The target is TsaE, a tRNA threonylcarbamoyladenosine biosynthesis protein from a Flavobacteriales bacterium. The site consists mainly of strands from both ends of its sequence, together with nearby loops and part of a helix. A 70-residue minibinder is modelled against it through two helices.

Target sequence: MTKKFIVKNINDLDEVSSKILKFNNQYKKFAFFGDMGVGKTTLIKFLLKKLGVNDNVTSPTFSIVNEYLSEKLGSIFHFDFYRIKNEKEAYDIGIDEYLSSDNYCFIEWPNKINSFIDDNFVNVYIDIVDDNKRNIMINYKK

Starting binder: MRRRREREEERERRVIRQAIALVDLAEEAGISEEELDRMVNALMEGDDRFYDDPKYRSLLEEAKRRVDAQ

Folding the sequences together gives this model.
Amino acid sequence: MTKKFIVKNINDLDEVSSKILKFNNQYKKFAFFGDMGVGKTTLIKFLLKKLGVNDNVTSPTFSIVNEYLSEKLGSIFHFDFYRIKNEKEAYDIGIDEYLSSDNYCFIEWPNKINSFIDDNFVNVYIDIVDDNKRNIMINYKK
Amino acid sequence: MRRRREREEERERRVIRQAIALVDLAEEAGISEEELDRMVNALMEGDDRFYDDPKYRSLLEEAKRRVDAQ
Repeated sequence: MTKKFIVKNINDLDEVSSKILKFNNQYKKFAFFGDMGVGKTTLIKFLLKKLGVNDNVTSPTFSIVNEYLSEKLGSIFHFDFYRIKNEKEAYDIGIDEYLSSDNYCFIEWPNKINSFIDDNFVNVYIDIVDDNKRNIMINYKK
Repeated sequence: MRRRREREEERERRVIRQAIALVDLAEEAGISEEELDRMVNALMEGDDRFYDDPKYRSLLEEAKRRVDAQ
């Protein structure tokens, strides 16, 4: 399935984040593609809020993974693979165990771990239109 | 190696932008959601099977022109 959304402001982002979760509610693994600064972490923050996370959400660029707790869902994991040099580093933190769990996983820079990305993922593509406007395209198998 | 990686990333980015433009064009042309999904999946995989049909080829070429004009 392929869906496209236009985000012109923060209010649009709130609506789009709800739609992303609604269209593929059986999926818990999300891969975010896009250049630095396109809004990947901001979109993840809105998604985590919809899932019951009220904490301040920041990209785990140095820690590789952050864990958040949702009262209704338990643990939710946010990954940023920007700084890893090879897939062995992702393997060493146990990415296989995270991806085989029933927990939500939100992954920035999934190109760094291509061999772990499969049909259980919703792929989220963010592209800049102009300073305030983004295209968001989601693609998932089924 | 680094230059090859950078060219590959740029090529992937262009393909993503083509797919996004294709969604808009398909809506205008009345392409079904199922047809669009198949075209997008083929485009993302580098499968050019849809270029064989003039109907789909014109949409794919226009999507490419829009990305190339940016």

All structures and binding changes here are computed, and none has been confirmed by measurement. Each mutant is built on and compared with the current lead, initially the starting binder. Mutations are always in the binder.

Does the binder bind the target better with I16A+E45D?

Prediction: No, worse. Ile16, in the first helix, rests against target Tyr125, while Glu45, in the second, has no steady partner. The mutant cannot be placed reliably. Alanine probably leaves the aromatic ring poorly covered, although the two mutations are not separated.

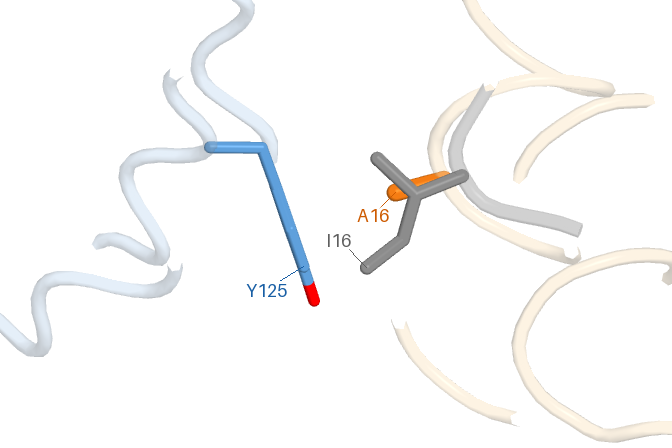
I16A beside target Tyr125, with the old side chain gray, the new one orange and the target residue blue. Throughout, dashed lines are the polar contacts of just the one model drawn; only those that persist from model to model count as bonds in the text.

Does D24T+D37H give the target a stronger partner than the current lead?

Prediction: No, a weaker one. Asp24, in the first helix, forms a salt bridge with target Lys4. Asp37, in the second, hydrogen-bonds to the backbone of target Met1 and Thr2. Both carboxylates disappear and no dependable pose emerges, so either loss could be responsible.

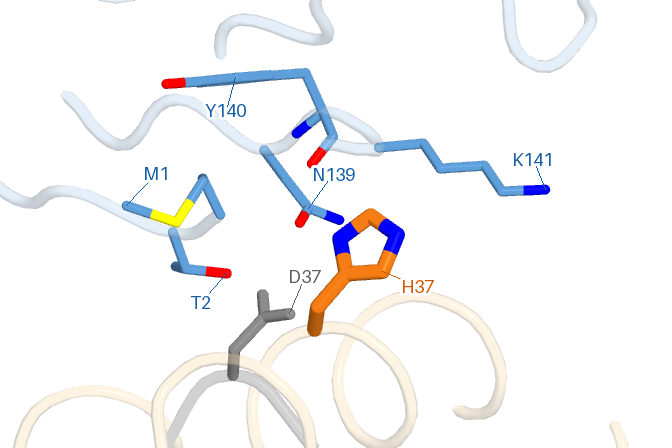
D37H with target Met1, Thr2, Asn139, Tyr140 and Lys141.

Is binding lower or higher after D24N?

Prediction: Much lower. Asparagine nearly matches aspartate in shape but lacks its charge, and the binder's placement becomes uncertain. This suggests that the salt bridge to target Lys4 is an anchor that a neutral amide cannot replace.

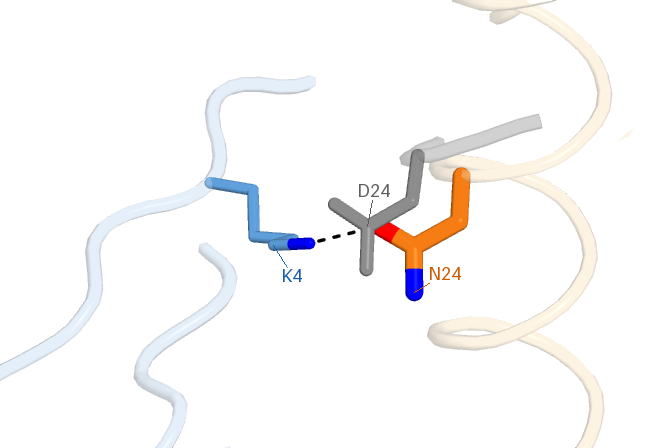
D24N beside target Lys4.

Does the I20L+M44L mutant enhance binding?

Prediction: Yes, it enhances binding and becomes the current lead. In the first helix, Leu20 keeps isoleucine's contacts with target Lys4, Asn135 and Met137 and also reaches Asp127. In the second, Leu44 lies against target Tyr125, as methionine did. Elsewhere, binder Val40 gains target Met137, and binder Arg5 comes near the similarly charged target Lys112. Leucine's branching may fit position 20 better, but that mutation is not tested alone.

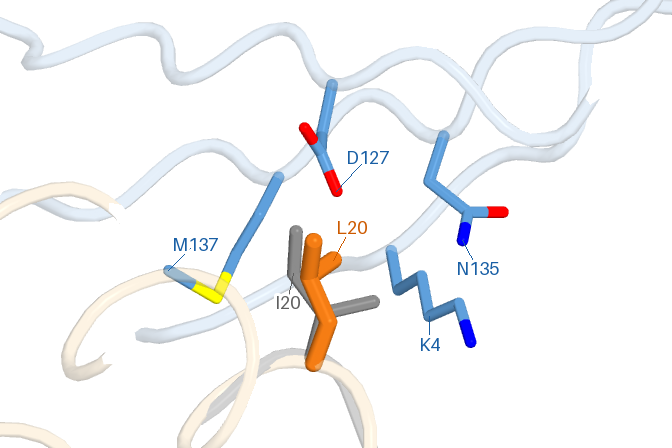
I20L among target Lys4, Asp127, Asn135 and Met137.

Does the binder do better with R5K+D24E?

Prediction: No, worse. Both mutations preserve charge, positive near target Lys112 and negative opposite target Lys4, yet the mutant has no reliable pose. The longer glutamate may spoil the salt bridge's geometry, though binder Lys5 could also contribute.

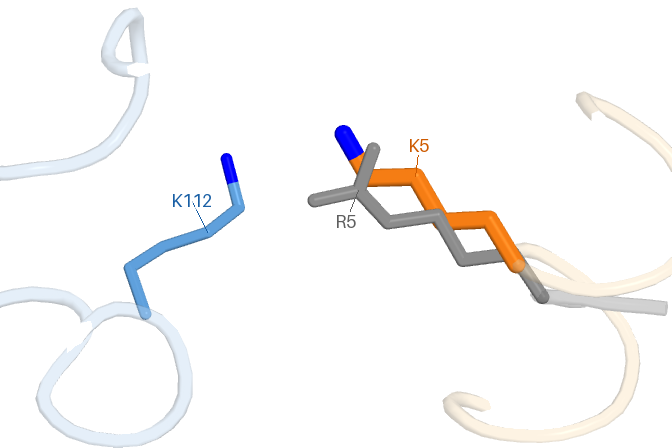
R5K near target Lys112.

Does V40I make a stronger partner for the target?

Prediction: No, a weaker one. Val40, in the second helix, touches target Thr2 and Met137, whereas isoleucine keeps only Thr2. The space seems to suit the smaller side chain, so extra hydrophobic bulk need not mean better packing.

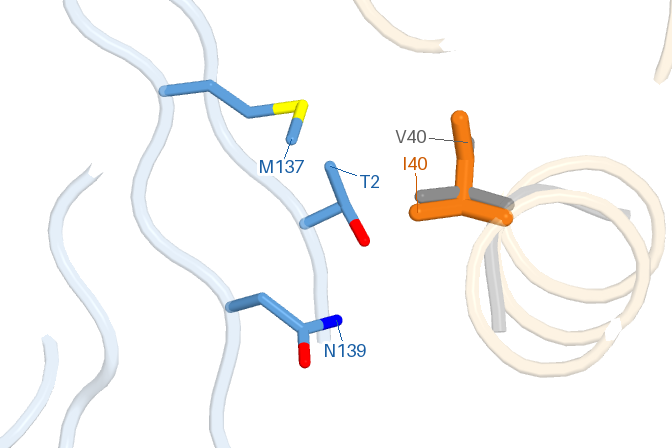
V40I with target Thr2, Met137 and Asn139.

Is binding lower or higher after E33Q?

Prediction: Neither; essentially the same. Glu33, in the second helix, only grazes target Lys3. Glutamine instead lies against target Met1 and hydrogen-bonds to the backbone of Thr2, while binder Val40 loses target Met137. Gain and loss may cancel, and the current lead stays.

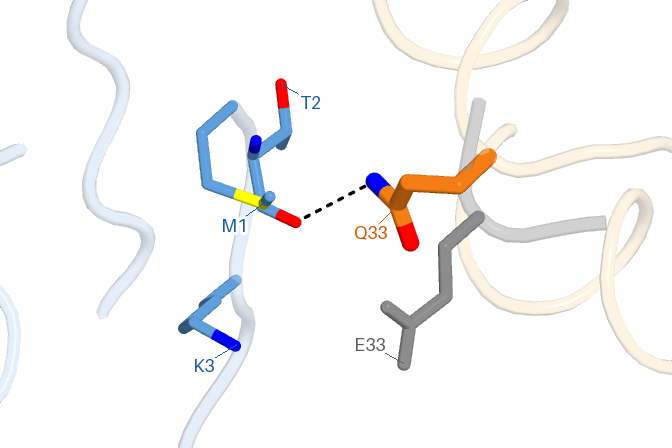
E33Q beside target Met1, Thr2 and Lys3.

Does the E34D mutant enhance binding?

Prediction: No, binding is about the same. Glu34, in the second helix, has no lasting target contact, while aspartate forms a salt bridge with target Lys142. A charge pair at the target's probably mobile chain end may be worth little. The mutation is not kept.

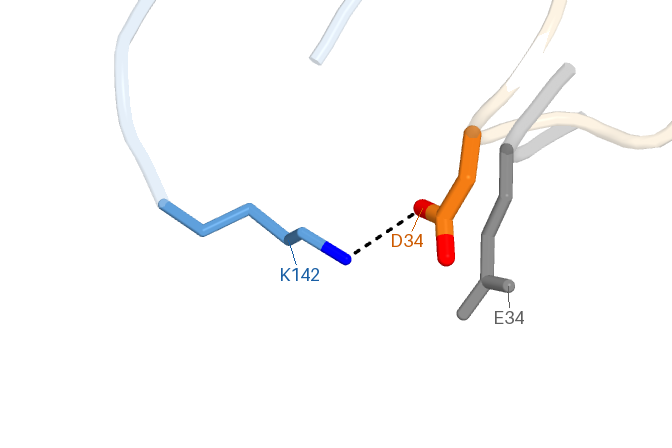
E34D beside target Lys142.

Does the binder bind the target better with L44N?

Prediction: No, far worse. Leu44 sits against target Tyr125, and with asparagine there the complex cannot be modelled with confidence. A polar amide is probably a poor substitute for a hydrophobic surface against that ring.

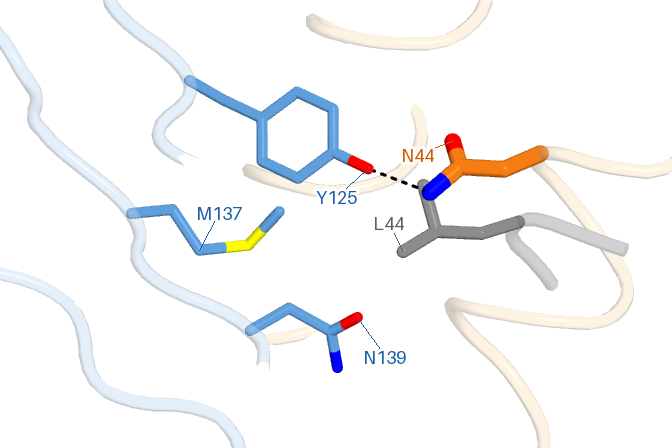
L44N with target Tyr125, Met137 and Asn139.

Does R13Q give the target a stronger partner?

Prediction: No, an equivalent one. Arg13, in the first helix, forms a salt bridge with target Asp35. Glutamine trades it for hydrogen bonds to target Asp127 and the backbone of Asp35 and Ile126, while binder Leu20 loses target Met137. Either polar arrangement appears workable, and arginine stays.

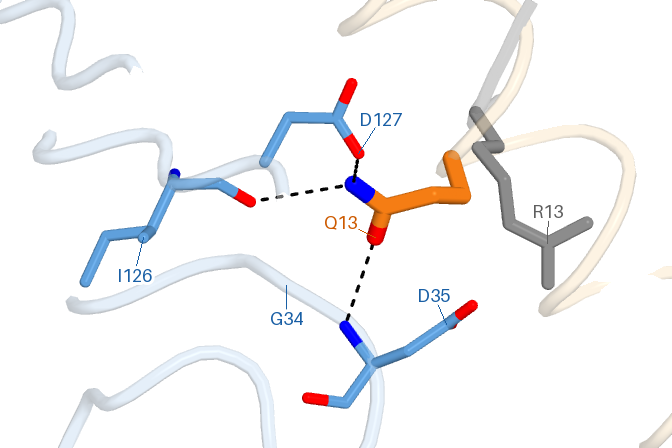
R13Q with target Gly34, Asp35, Ile126 and Asp127.

Is binding lower or higher after I16L+N41F?

Prediction: Neither; about the same. Leu16 keeps target Tyr125 and adds Asp127. In the second helix, Phe41 exchanges a hydrogen bond to target Asn139 for packing along Asn139, Tyr140 and Lys141. The broader contact may only repay the lost bond. Neither mutation is carried forward.

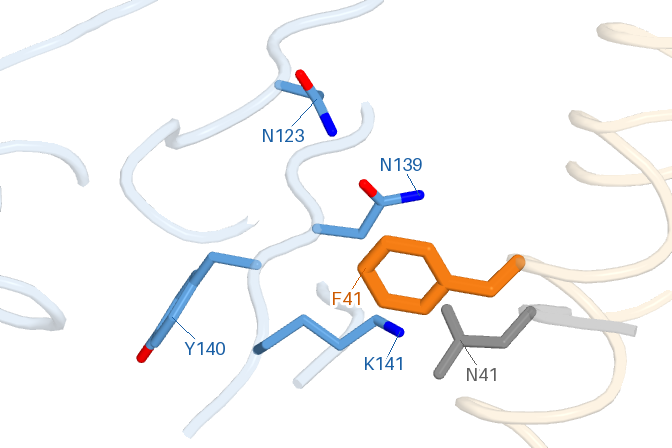
N41F with target Asn123, Asn139, Tyr140 and Lys141.

Does the A19G mutant enhance binding?

Prediction: Yes, and it becomes the current lead. Ala19, in the first helix, leans on target Met137, which glycine hardly reaches. Binder Ile16 gains target Phe33, while binder Asp37 loses its bond to the target Thr2 backbone. Removing the methyl group may let the helix settle differently, but glycine usually destabilizes helices, and the contacts do not clearly explain the gain.

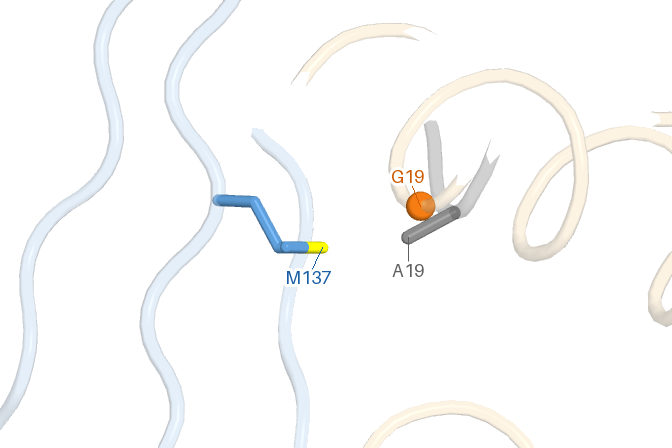
A19G beside target Met137.

Does the binder bind better with L44M?

Prediction: Yes, better, so the original methionine returns to the current lead. Leucine touches target Tyr125 and Asn139, and methionine only Tyr125, while binder Glu9 moves near the like charge of target Asp35. These contacts do not account for the improvement. The result does hint that I20L drove the earlier paired gain, though position 19 has changed since.

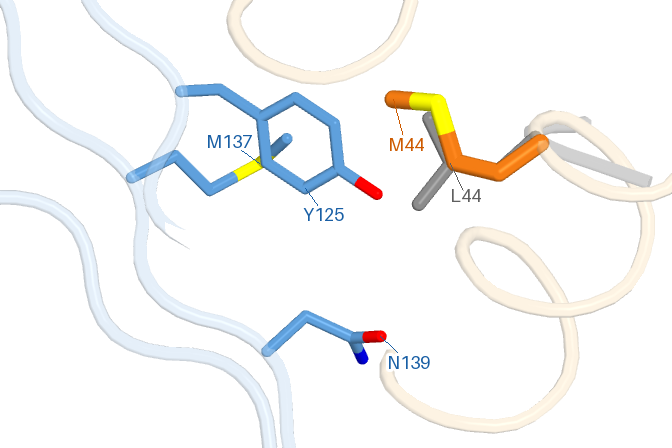
L44M with target Tyr125, Met137 and Asn139.

Does V23N give the target a stronger partner than the current lead?

Prediction: No, a far weaker one. Val23, in the first helix, presses against target Lys4, and the mutant finds no convincing pose. Lysine has a long hydrocarbon stem beneath its charged tip, which valine probably covers better than a polar amide can.

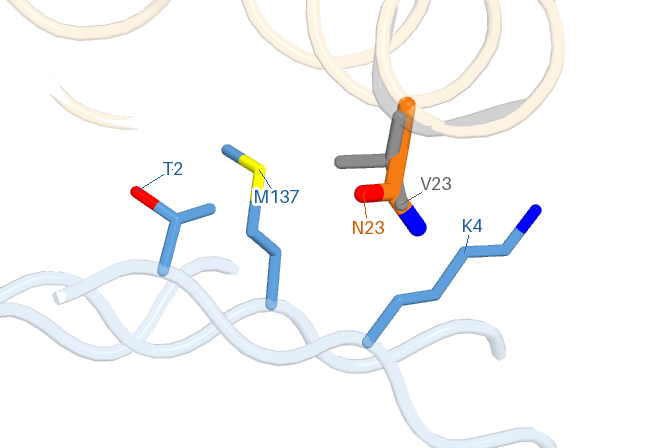
V23N, laid onto the earlier design's pose, with target Thr2, Lys4 and Met137.

Is binding lower or higher after R17E+D37L?

Prediction: Much lower. Arg17, in the first helix, forms a salt bridge with target Asp127, and binder Asp37 hydrogen-bonds to target Met1, Thr2 and Asn139. The mutant's pose is uncertain, but glutamate would face a like charge, and leucine's side chain cannot make hydrogen bonds. Either or both could explain the drop.

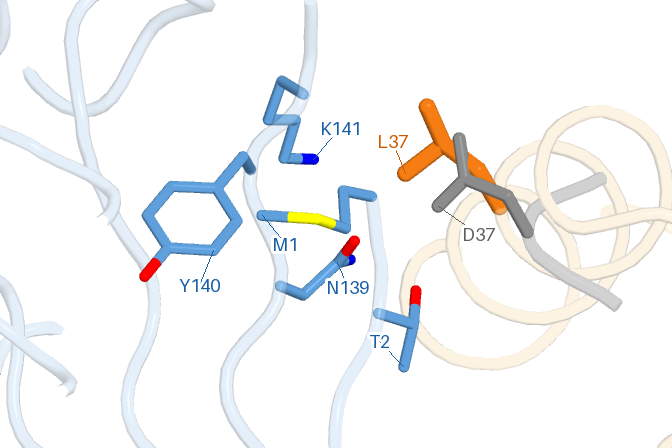
D37L with target Met1, Thr2, Asn139, Tyr140 and Lys141.

Does the R5E+E33Q mutant enhance binding?

Prediction: Yes, it enhances binding, and both mutations are kept. Glu5, in the first helix, has no steady partner but removes a positive charge near target Lys112. Gln33 swaps a salt bridge with target Lys3 for contact with Met1 and the Thr2 backbone. Binder Glu45 now pairs with target Lys141, and binder Asp37 regains the target Thr2 backbone while losing Asn139. Since E33Q alone makes little difference in an earlier lead, relief of repulsion is a plausible cause, though the mutations may act together.

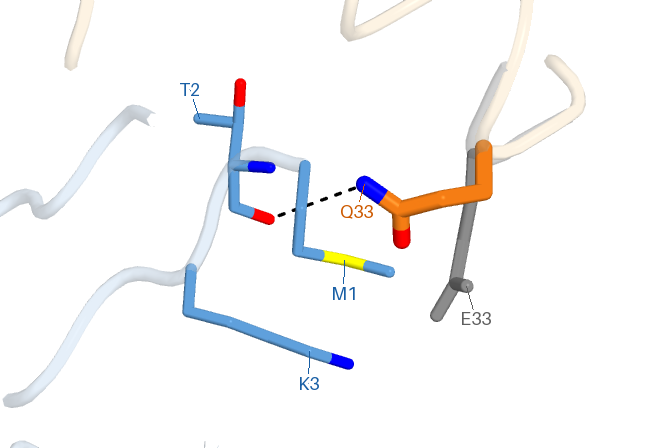
E33Q with target Met1, Thr2 and Lys3.

This last mutant is the best design overall. It carries R5E+A19G+I20L+E33Q and is predicted to bind far better than the starting binder.

Final binder: MRRREEREEERERRVIRQGLALVDLAEEAGISQEELDRMVNALMEGDDRFYDDPKYRSLLEEAKRRVDAQ

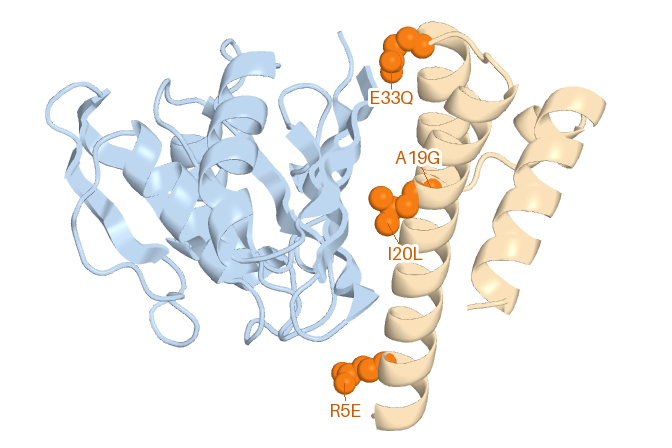
The final complex, with the target pale blue, the binder pale orange and the side chains that differ from the start as orange spheres.

What does this target want from a binder?

The predictions favor a closely fitted hydrophobic center. That means isoleucine, or perhaps leucine, at binder position 16 and methionine at 44 against target Tyr125, leucine at 20 across target Lys4 and Met137, and valine at 40 against target Thr2 and Met137. Glycine is preferred to alanine at 19. Target Lys4 appears to need both nonpolar cover from binder Val23 and a charge partner in binder Asp24.

Around this center, the favored design pairs binder Arg17 with target Asp127 and binder Asp37 with the start of the target chain, although both are mutated only alongside other positions. Position 13 accepts arginine or glutamine, and glutamate at 5 is favored together with glutamine at 33.

The predictions argue against asparagine at 23, 24 or 44 and against the bulkier isoleucine at 40. Less directly, they discourage shrinking position 16, reversing the charge at 17, lengthening Asp24 or replacing Asp37. New contacts at positions 34 and 41 bring no predicted gain in the mutants tried.